Scientist: The starting design is a 73-residue minibinder against a phosphohistidine phosphatase from Propionibacteriaceae.

Target: MRRLVLMRHAKTESHNLDGDHSRHLTKGGIQDAQDAGVALRALGIDSALVSTATRTRETFTHLGLDVAPHFLDDLYFGGTDTAARLIAATPDTTQALLVVGHAPTIPDLAATLLFASDPSEADGVGGWFPTSAYSTFTFDGSWKDLFGDSPLGYEGTVRRH

Starting design: MDTRDLIRFLIGRAERRVELYAAQEAEGVFDSPEQLRGFVEDLLRLIREDPEGAREFAASYRMFQAADARLLQ

In silico complex, binder last:
Amino acid sequence: MRRLVLMRHAKTESHNLDGDHSRHLTKGGIQDAQDAGVALRALGIDSALVSTATRTRETFTHLGLDVAPHFLDDLYFGGTDTAARLIAATPDTTQALLVVGHAPTIPDLAATLLFASDPSEADGVGGWFPTSAYSTFTFDGSWKDLFGDSPLGYEGTVRRH
Amino acid sequence: MDTRDLIRFLIGRAERRVELYAAQEAEGVFDSPEQLRGFVEDLLRLIREDPEGAREFAASYRMFQAADARLLQ
């Protein structure tokens, strides 16, 4: 059984003089990330894909996980299809993958995975996905087939707000 | 068939996000302008990779534009 965790970055300041990519987490965002990290430690995460934005990197740092992240510009500049392709390229030696990214990519990706089994729940997940929220999925297949017709388990969406 | 349903679902979600953004109620809907651009580019790639879905998308989009003409004006 493999696990996918899709997480939106934590609460972020509204402005930064060095641009959007450089915006930092708020104090509340840091706390939310630390709280999420306590819960995520139980999931056995052994790989992480993280957007290069300061806020996603800071979110990951404050999760406190003992795994080295892969920082990817494509998670900042790309959307749902781009993120799905990155996830599908994950080696099958990975048992539990964390993705830390942005709206709407992360909530739309979670909604896409849930759509086949429960379209109404998928719409709810896609429409209410605040900062620091994460959705967890389980499956027995290969990463390359995750977005095909593979059966998925949905373990829920945790929201801090 | 499932592909068509998925494309319509994604279009509906895109419609809601664009409406919120246009109304300036979109704080948190798109975490950056780059996320908006990436969303559009990936949607277009999905349409090109699925010609049957592209025909369904075009039909749904015309219905969407007719229902939401106020958003484009």
């Amino acid at each position: 059984m493999r696990r996918l965790v899709l997480m939106r970055h934590a609460k972020t300041e509204s402005h930064n003089l060095d641009g959007d990519h450089s915006r930092h987490l708020t104090k509340g965002g840091i706390q939310d990330a630390q709280d999420a990290g306590v819960a995520l430690r139980a999931l056995g995460i052994d790989s992480a894909l993280v957007s290069t934005a300061t806020r996603t990197r800071e979110t990951f740092t404050h999760l406190g996980l003992d795994v080295a992240p892969h920082f990817l510009d494509d998670l900042y500049f790309g959307g749902t299809d781009t993120a799905a392709r990155l996830i599908a390229a994950t080696p099958d030696t990975t048992q539990a993958l964390l993705v830390v990214g942005h709206a709407p990519t992360i909530p739309d990706l979670a909604a896409t995975l849930l759509f086949a089994s429960d379209p109404s729940e998928a719409d709810g997940v896609g429409g209410w996905f605040p900062t620091s929220a994460y959705s967890t999925f389980t499956f027995d297949g290969s990463w390359k087939d995750l977005f095909g017709d593979s059966p998925l388990g949905y373990e829920g969406t945790v929201r801090r707000h | 068939m499932d592909t068509r349903d998925l494309i319509r679902f994604l279009i509906g979600r895109a419609e809601r996000r664009v409406e919120l953004y246009a109304a300036q109620e979109a704080e948190g809907v798109f975490d950056s302008p780059e996320q908006l651009r990436g969303f559009v580019e990936d949607l277009l790639r999905l349409i090109r990779e699925d010609p049957e879905g592209a025909r369904e998308f075009a039909a749904s989009y015309r219905m969407f534009q007719a229902a939401d003409a106020r958003l484009l004006q």

How does it sit?

Colleague: It has no reliable placement on the target. Every structure and outcome here comes from computation, not experiment.

Scientist: Each variant is compared with the parent sequence, the best so far. What does F30M do?

Colleague: Binder Phe30 is a loop residue with no assignable contacts. The variant ranks lower and is dropped. It also lacks a settled pose, so contacts cannot say why.

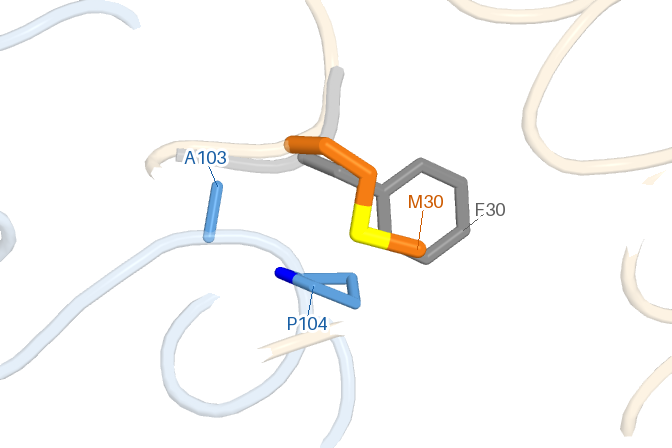
F30M near target Ala103 and Pro104, with the old side chain gray, the new orange and target residues blue. These views use one predicted model apiece and draw its polar contacts as dashes; only those that persist from model to model count as bonds in the text.

Scientist: And R13I, in the first helix?

Colleague: Binder Arg13 has no defined partners either. The substitution is predicted to be neutral, placement remains uncertain, and the parent sequence stays.

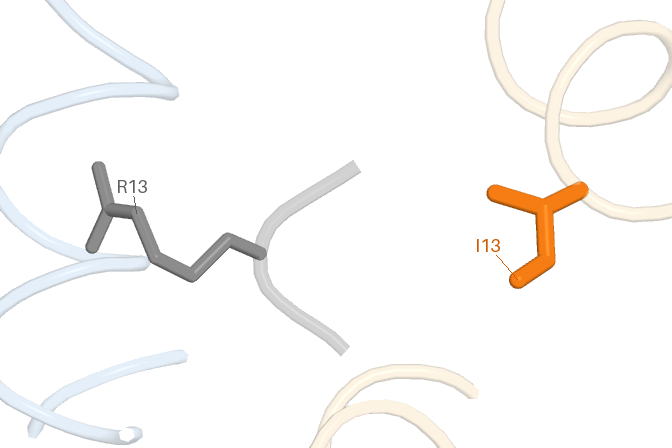
R13I, with the old binder laid onto the new pose.

Scientist: What about L6K, in the same helix?

Colleague: Binder Leu6 likewise has no assignable contacts. Predicted binding is far stronger, and L6K is carried forward. The binder now adopts a definite pose, yet Lys6 makes no consistent target contact, so its own contacts do not explain the gain.

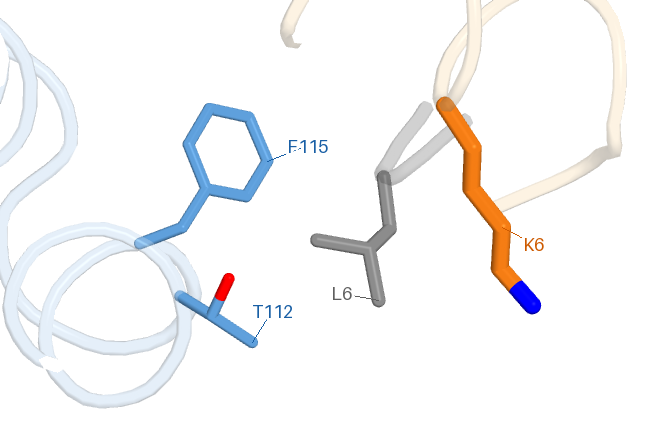
L6K near target Thr112 and Phe115.

Scientist: Further along that helix, R17L?

Colleague: Binder Arg17 forms a salt bridge with target Asp108 and a hydrogen bond to the target's Gly126 backbone. The modelled interaction gets much weaker, so arginine stays. The pose becomes uncertain, suggesting that this parent sequence depends on polar links leucine cannot make.

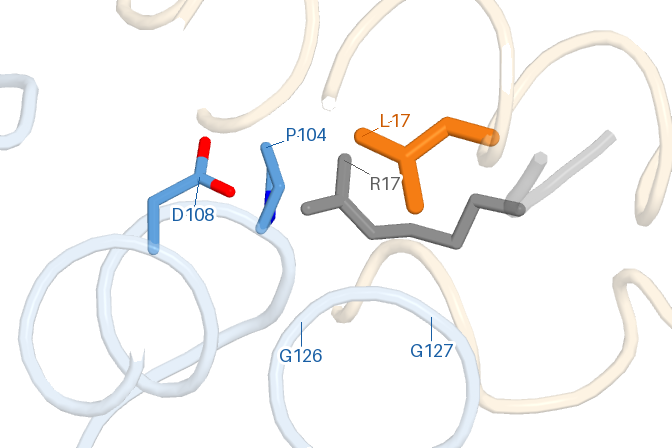
R17L laid onto the earlier pose, near target Pro104, Asp108, Gly126 and Gly127.

Scientist: How does S32G fare, in the loop after that helix?

Colleague: Binder Ser32 rests against target Tyr76. The substitution is predicted to be harmful and is dropped. Glycine only grazes target Asp20 and Arg55, while binder Asp31 and Gln35 lose hydrogen bonds to target Arg55 and Gly78, respectively. Added flexibility may loosen the loop.

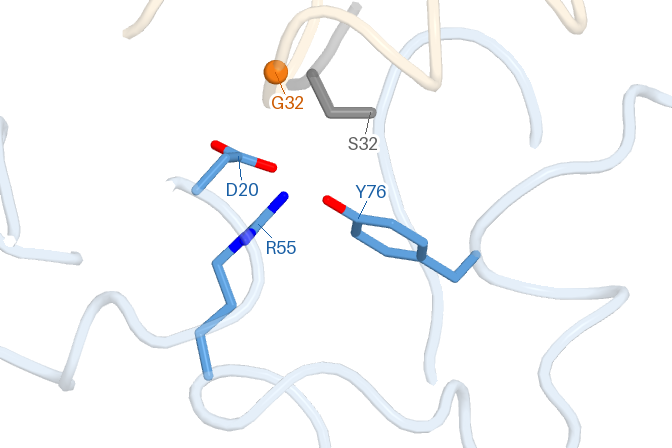
S32G near target Asp20, Arg55 and Tyr76.

Scientist: And P33H, at the start of the second helix?

Colleague: Binder Pro33 just brushes target Asp20. This variant ranks far lower, and proline stays. No dependable pose remains, perhaps because proline's rigid ring helps start the helix and position its neighbours.

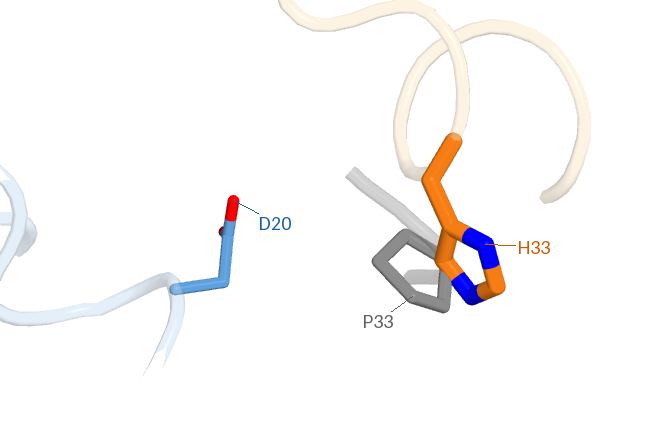
P33H laid onto the earlier pose, near target Asp20.

Scientist: What happens with Q35Y, in that helix?

Colleague: Binder Gln35 lies against target His102, Ala103 and Pro104, hydrogen bonding to the target's Gly78 backbone and Thr105 backbone and side chain. Predicted binding is far weaker, so glutamine remains. The variant cannot be placed reliably; tyrosine is probably too bulky and cannot reproduce the amide's bonds.

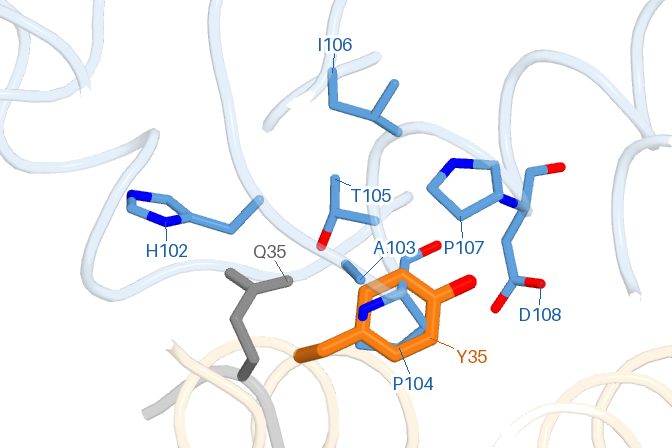
Q35Y laid onto the earlier pose, near target His102 through Asp108.

Scientist: What about D2F, in the N-terminal loop?

Colleague: Binder Asp2 has no lasting target contact. The modelled interaction gets stronger, and D2F joins the parent sequence. The ring nestles against target Asp81, Ala84, Thr112 and Phe147, and binder Met1 gains contacts nearby. Burying this surface probably outweighs the contacts binder Tyr21 and Gln24 lose around target Trp128.

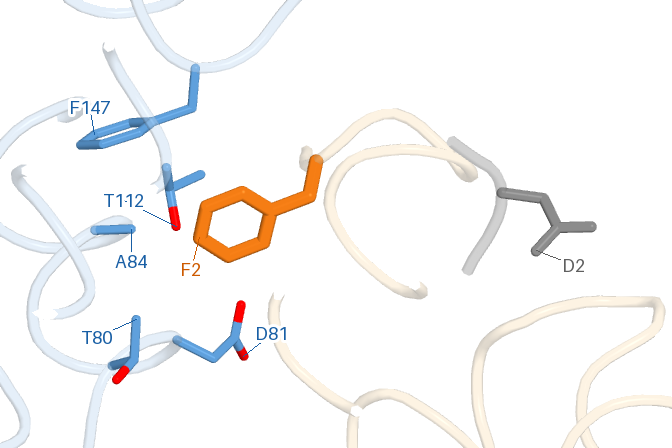
D2F near target Thr80, Asp81, Ala84, Thr112 and Phe147, with the old binder laid onto the new pose.

Scientist: And D42N, in the second helix?

Colleague: Binder Asp42 hydrogen bonds to the target backbone from Gly79 through Thr82, and to that threonine's side chain. The substitution is predicted to be strongly deleterious and is dropped. Asparagine merely skims target Thr80 and Asp81. Backbone NH groups at the start of a helix favor a negative charge, which likely explains why a neutral amide serves poorly here.

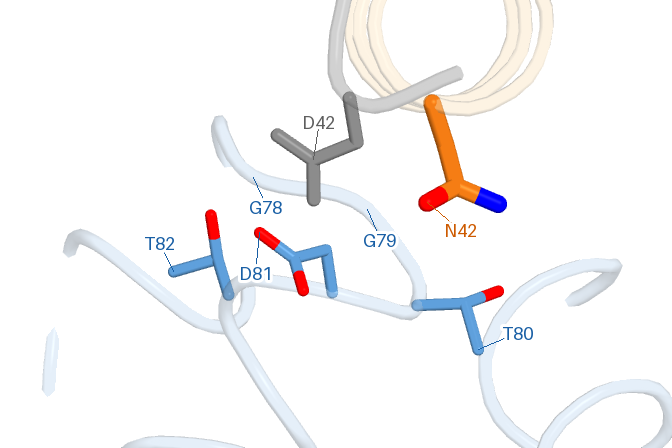
D42N near target Gly78 through Thr82.

Scientist: Back in the connecting loop, F30I?

Colleague: Binder Phe30 now leans on target Pro104. The variant ranks higher and becomes the parent sequence. Isoleucine keeps that contact, while others shift both ways: binder Gln35 gains packing against target Tyr76 as binder Glu34 loses it. Its branched shape may suit the loop, though methionine's lower ranking came in a different background.

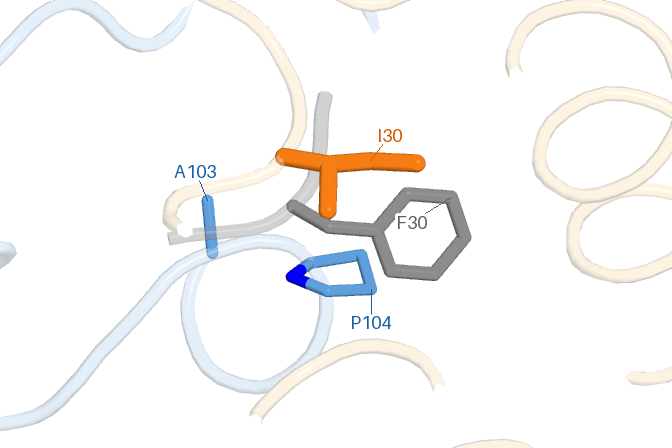
F30I near target Ala103 and Pro104.

Scientist: Next door, V29D?

Colleague: Binder Val29 lightly touches target Arg8 and Ala103. Predicted binding is weaker, so valine stays. Aspartate hardly reaches target Ala103 and Pro104, and binder Ile30 loses its hold on that proline. A charge here may unsettle the loop.

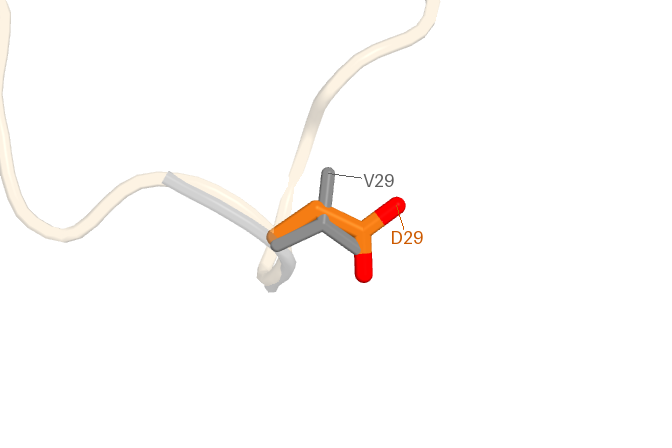
The binder's V29D substitution in close-up.

Scientist: What does D31P do in that loop?

Colleague: Binder Asp31 forms a salt bridge with target Arg8, hydrogen bonds to target His9 and the Ala103 backbone, and lies against target His102. The substitution is predicted to be very harmful and is dropped. The pose is no longer defined, plausibly because proline lacks both the charge and a backbone NH.

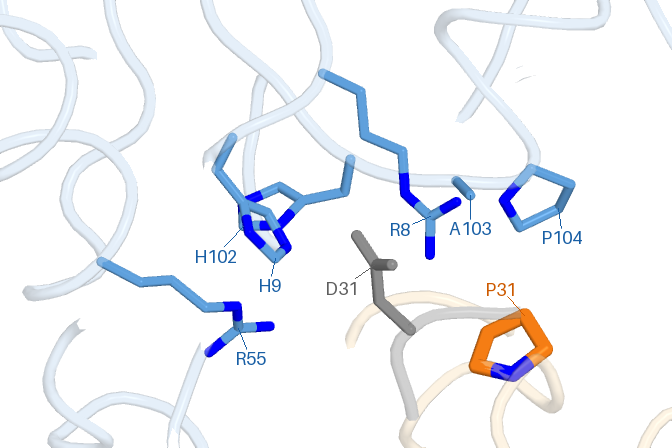
D31P laid onto the earlier pose, near target Arg8, His9, Arg55, His102 and Ala103.

Scientist: And D31W?

Colleague: It replaces the same aspartate beside target Arg8 and His9. The variant ranks far lower, so aspartate stays. Placement is again uncertain. Tryptophan retains a backbone NH, so the two variants together suggest that the small, negative side chain matters.

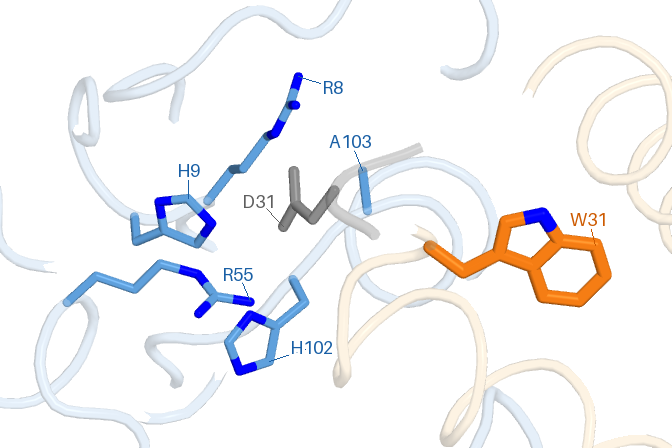
D31W laid onto the earlier pose, near target Arg8, His9, Arg55, His102 and Ala103.

Scientist: How about F39V, in the second helix?

Colleague: Binder Phe39 presses against target Thr80, Pro104, Thr105 and Asp108. The substitution is predicted to be beneficial and is carried forward. Valine touches target Gly79 and Pro104, and among other shifts, binder Asp5 and Lys6 gain contact with target Phe115. A smaller side chain may let the helices seat better.

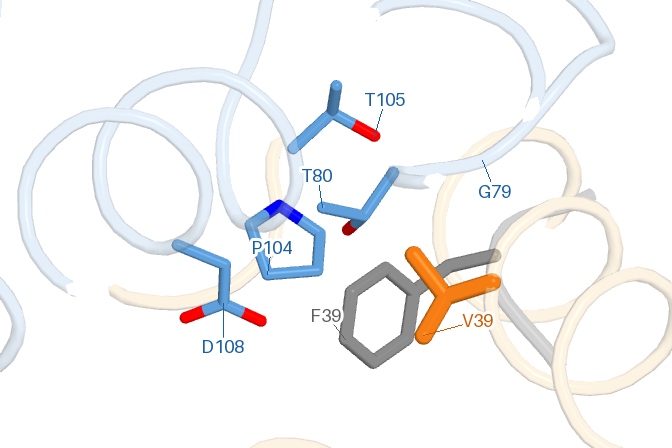
F39V near target Gly79, Thr80, Pro104, Thr105 and Asp108.

Scientist: And L10H, in the first helix?

Colleague: Binder Leu10 sits against target Thr80 and Asp108. The modelled interaction gets weaker, so leucine remains. Histidine still touches target Asp108 and hydrogen bonds to target Thr112, but binder Val39 loses its packing. The polar ring probably fits less well, despite the added bond.

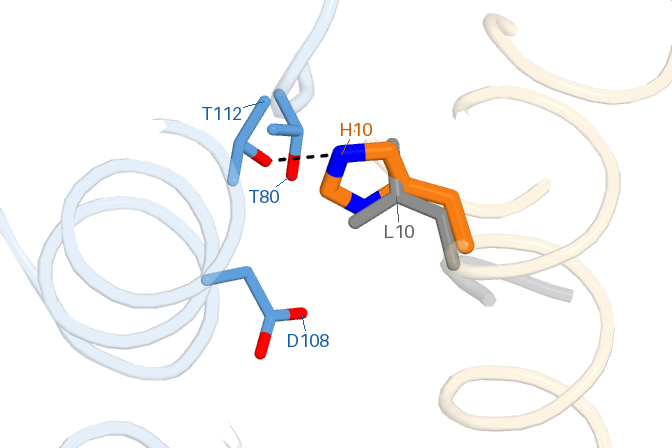
L10H near target Thr80, Asp108 and Thr112.

Scientist: What about L46S, in the second helix?

Colleague: Binder Leu46 rests on target Asp81. The substitution is predicted to be harmless, but the parent sequence stays. Serine scarcely reaches that aspartate, suggesting the contact contributes little.

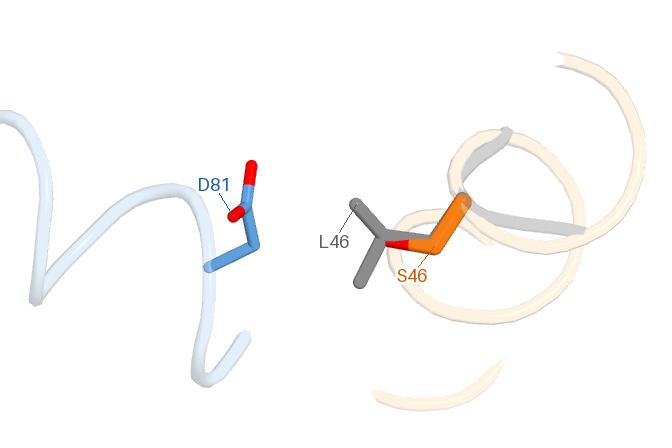
L46S near target Asp81.

Scientist: What does R17L do in the current parent sequence?

Colleague: Binder Arg17 now touches target Pro104 and forms a salt bridge with target Asp108. The variant ranks about the same and is not adopted. Leucine keeps the proline contact, while binder Arg13 gains packing against target Asp108 and loses its salt bridge to target Asp123. Since the earlier R17L variant, D2F/F30I/F39V may have made the interface less dependent on Arg17, though no single substitution can be credited.

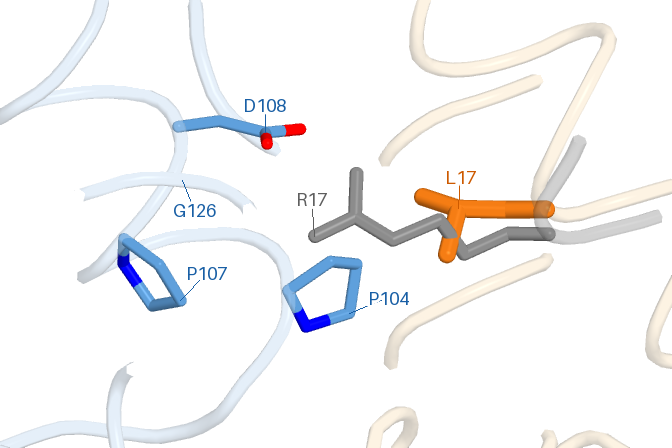
R17L near target Pro104, Pro107, Asp108 and Gly126.

Scientist: Which design is best overall?

Colleague: The one carrying D2F/L6K/F30I/F39V, which ranks far higher than the start and has a confidently predicted interface.

Final design: MFTRDKIRFLIGRAERRVELYAAQEAEGVIDSPEQLRGVVEDLLRLIREDPEGAREFAASYRMFQAADARLLQ

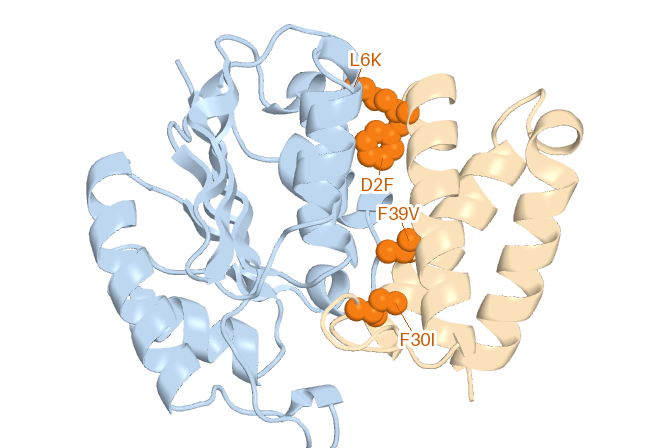
The final complex, with the target pale blue, the binder pale orange and side chains that differ from the start as orange spheres.

Scientist: So what does this target want from a binder?

Colleague: The predictions favor three polar anchors on the binder: Asp31 against target Arg8 and His9, Gln35 bonding to target Gly78 and Thr105, and Asp42 capping the target helix that begins at Thr80. Every replacement tried at these positions ranks far lower, even asparagine for aspartate.

Around them, they favor nonpolar binder side chains of suitable size: an aromatic ring at 2 against target Ala84 and Phe147, leucine at 10, and the compact, branched Ile30 and Val39 against target Pro104. Lysine is preferred to leucine at binder position 6, where it ends up pairing with target Asp149. Binder Arg13 and Arg16 face target Asp123, and Arg13 shares target Asp108 with binder Arg17.

The predictions disfavor a negative charge at binder position 29, glycine at 32, and histidine at 10 or in place of Pro33. Binder position 46 tolerates serine, while Arg17 looks replaceable only when the rest of the interface can support the pose.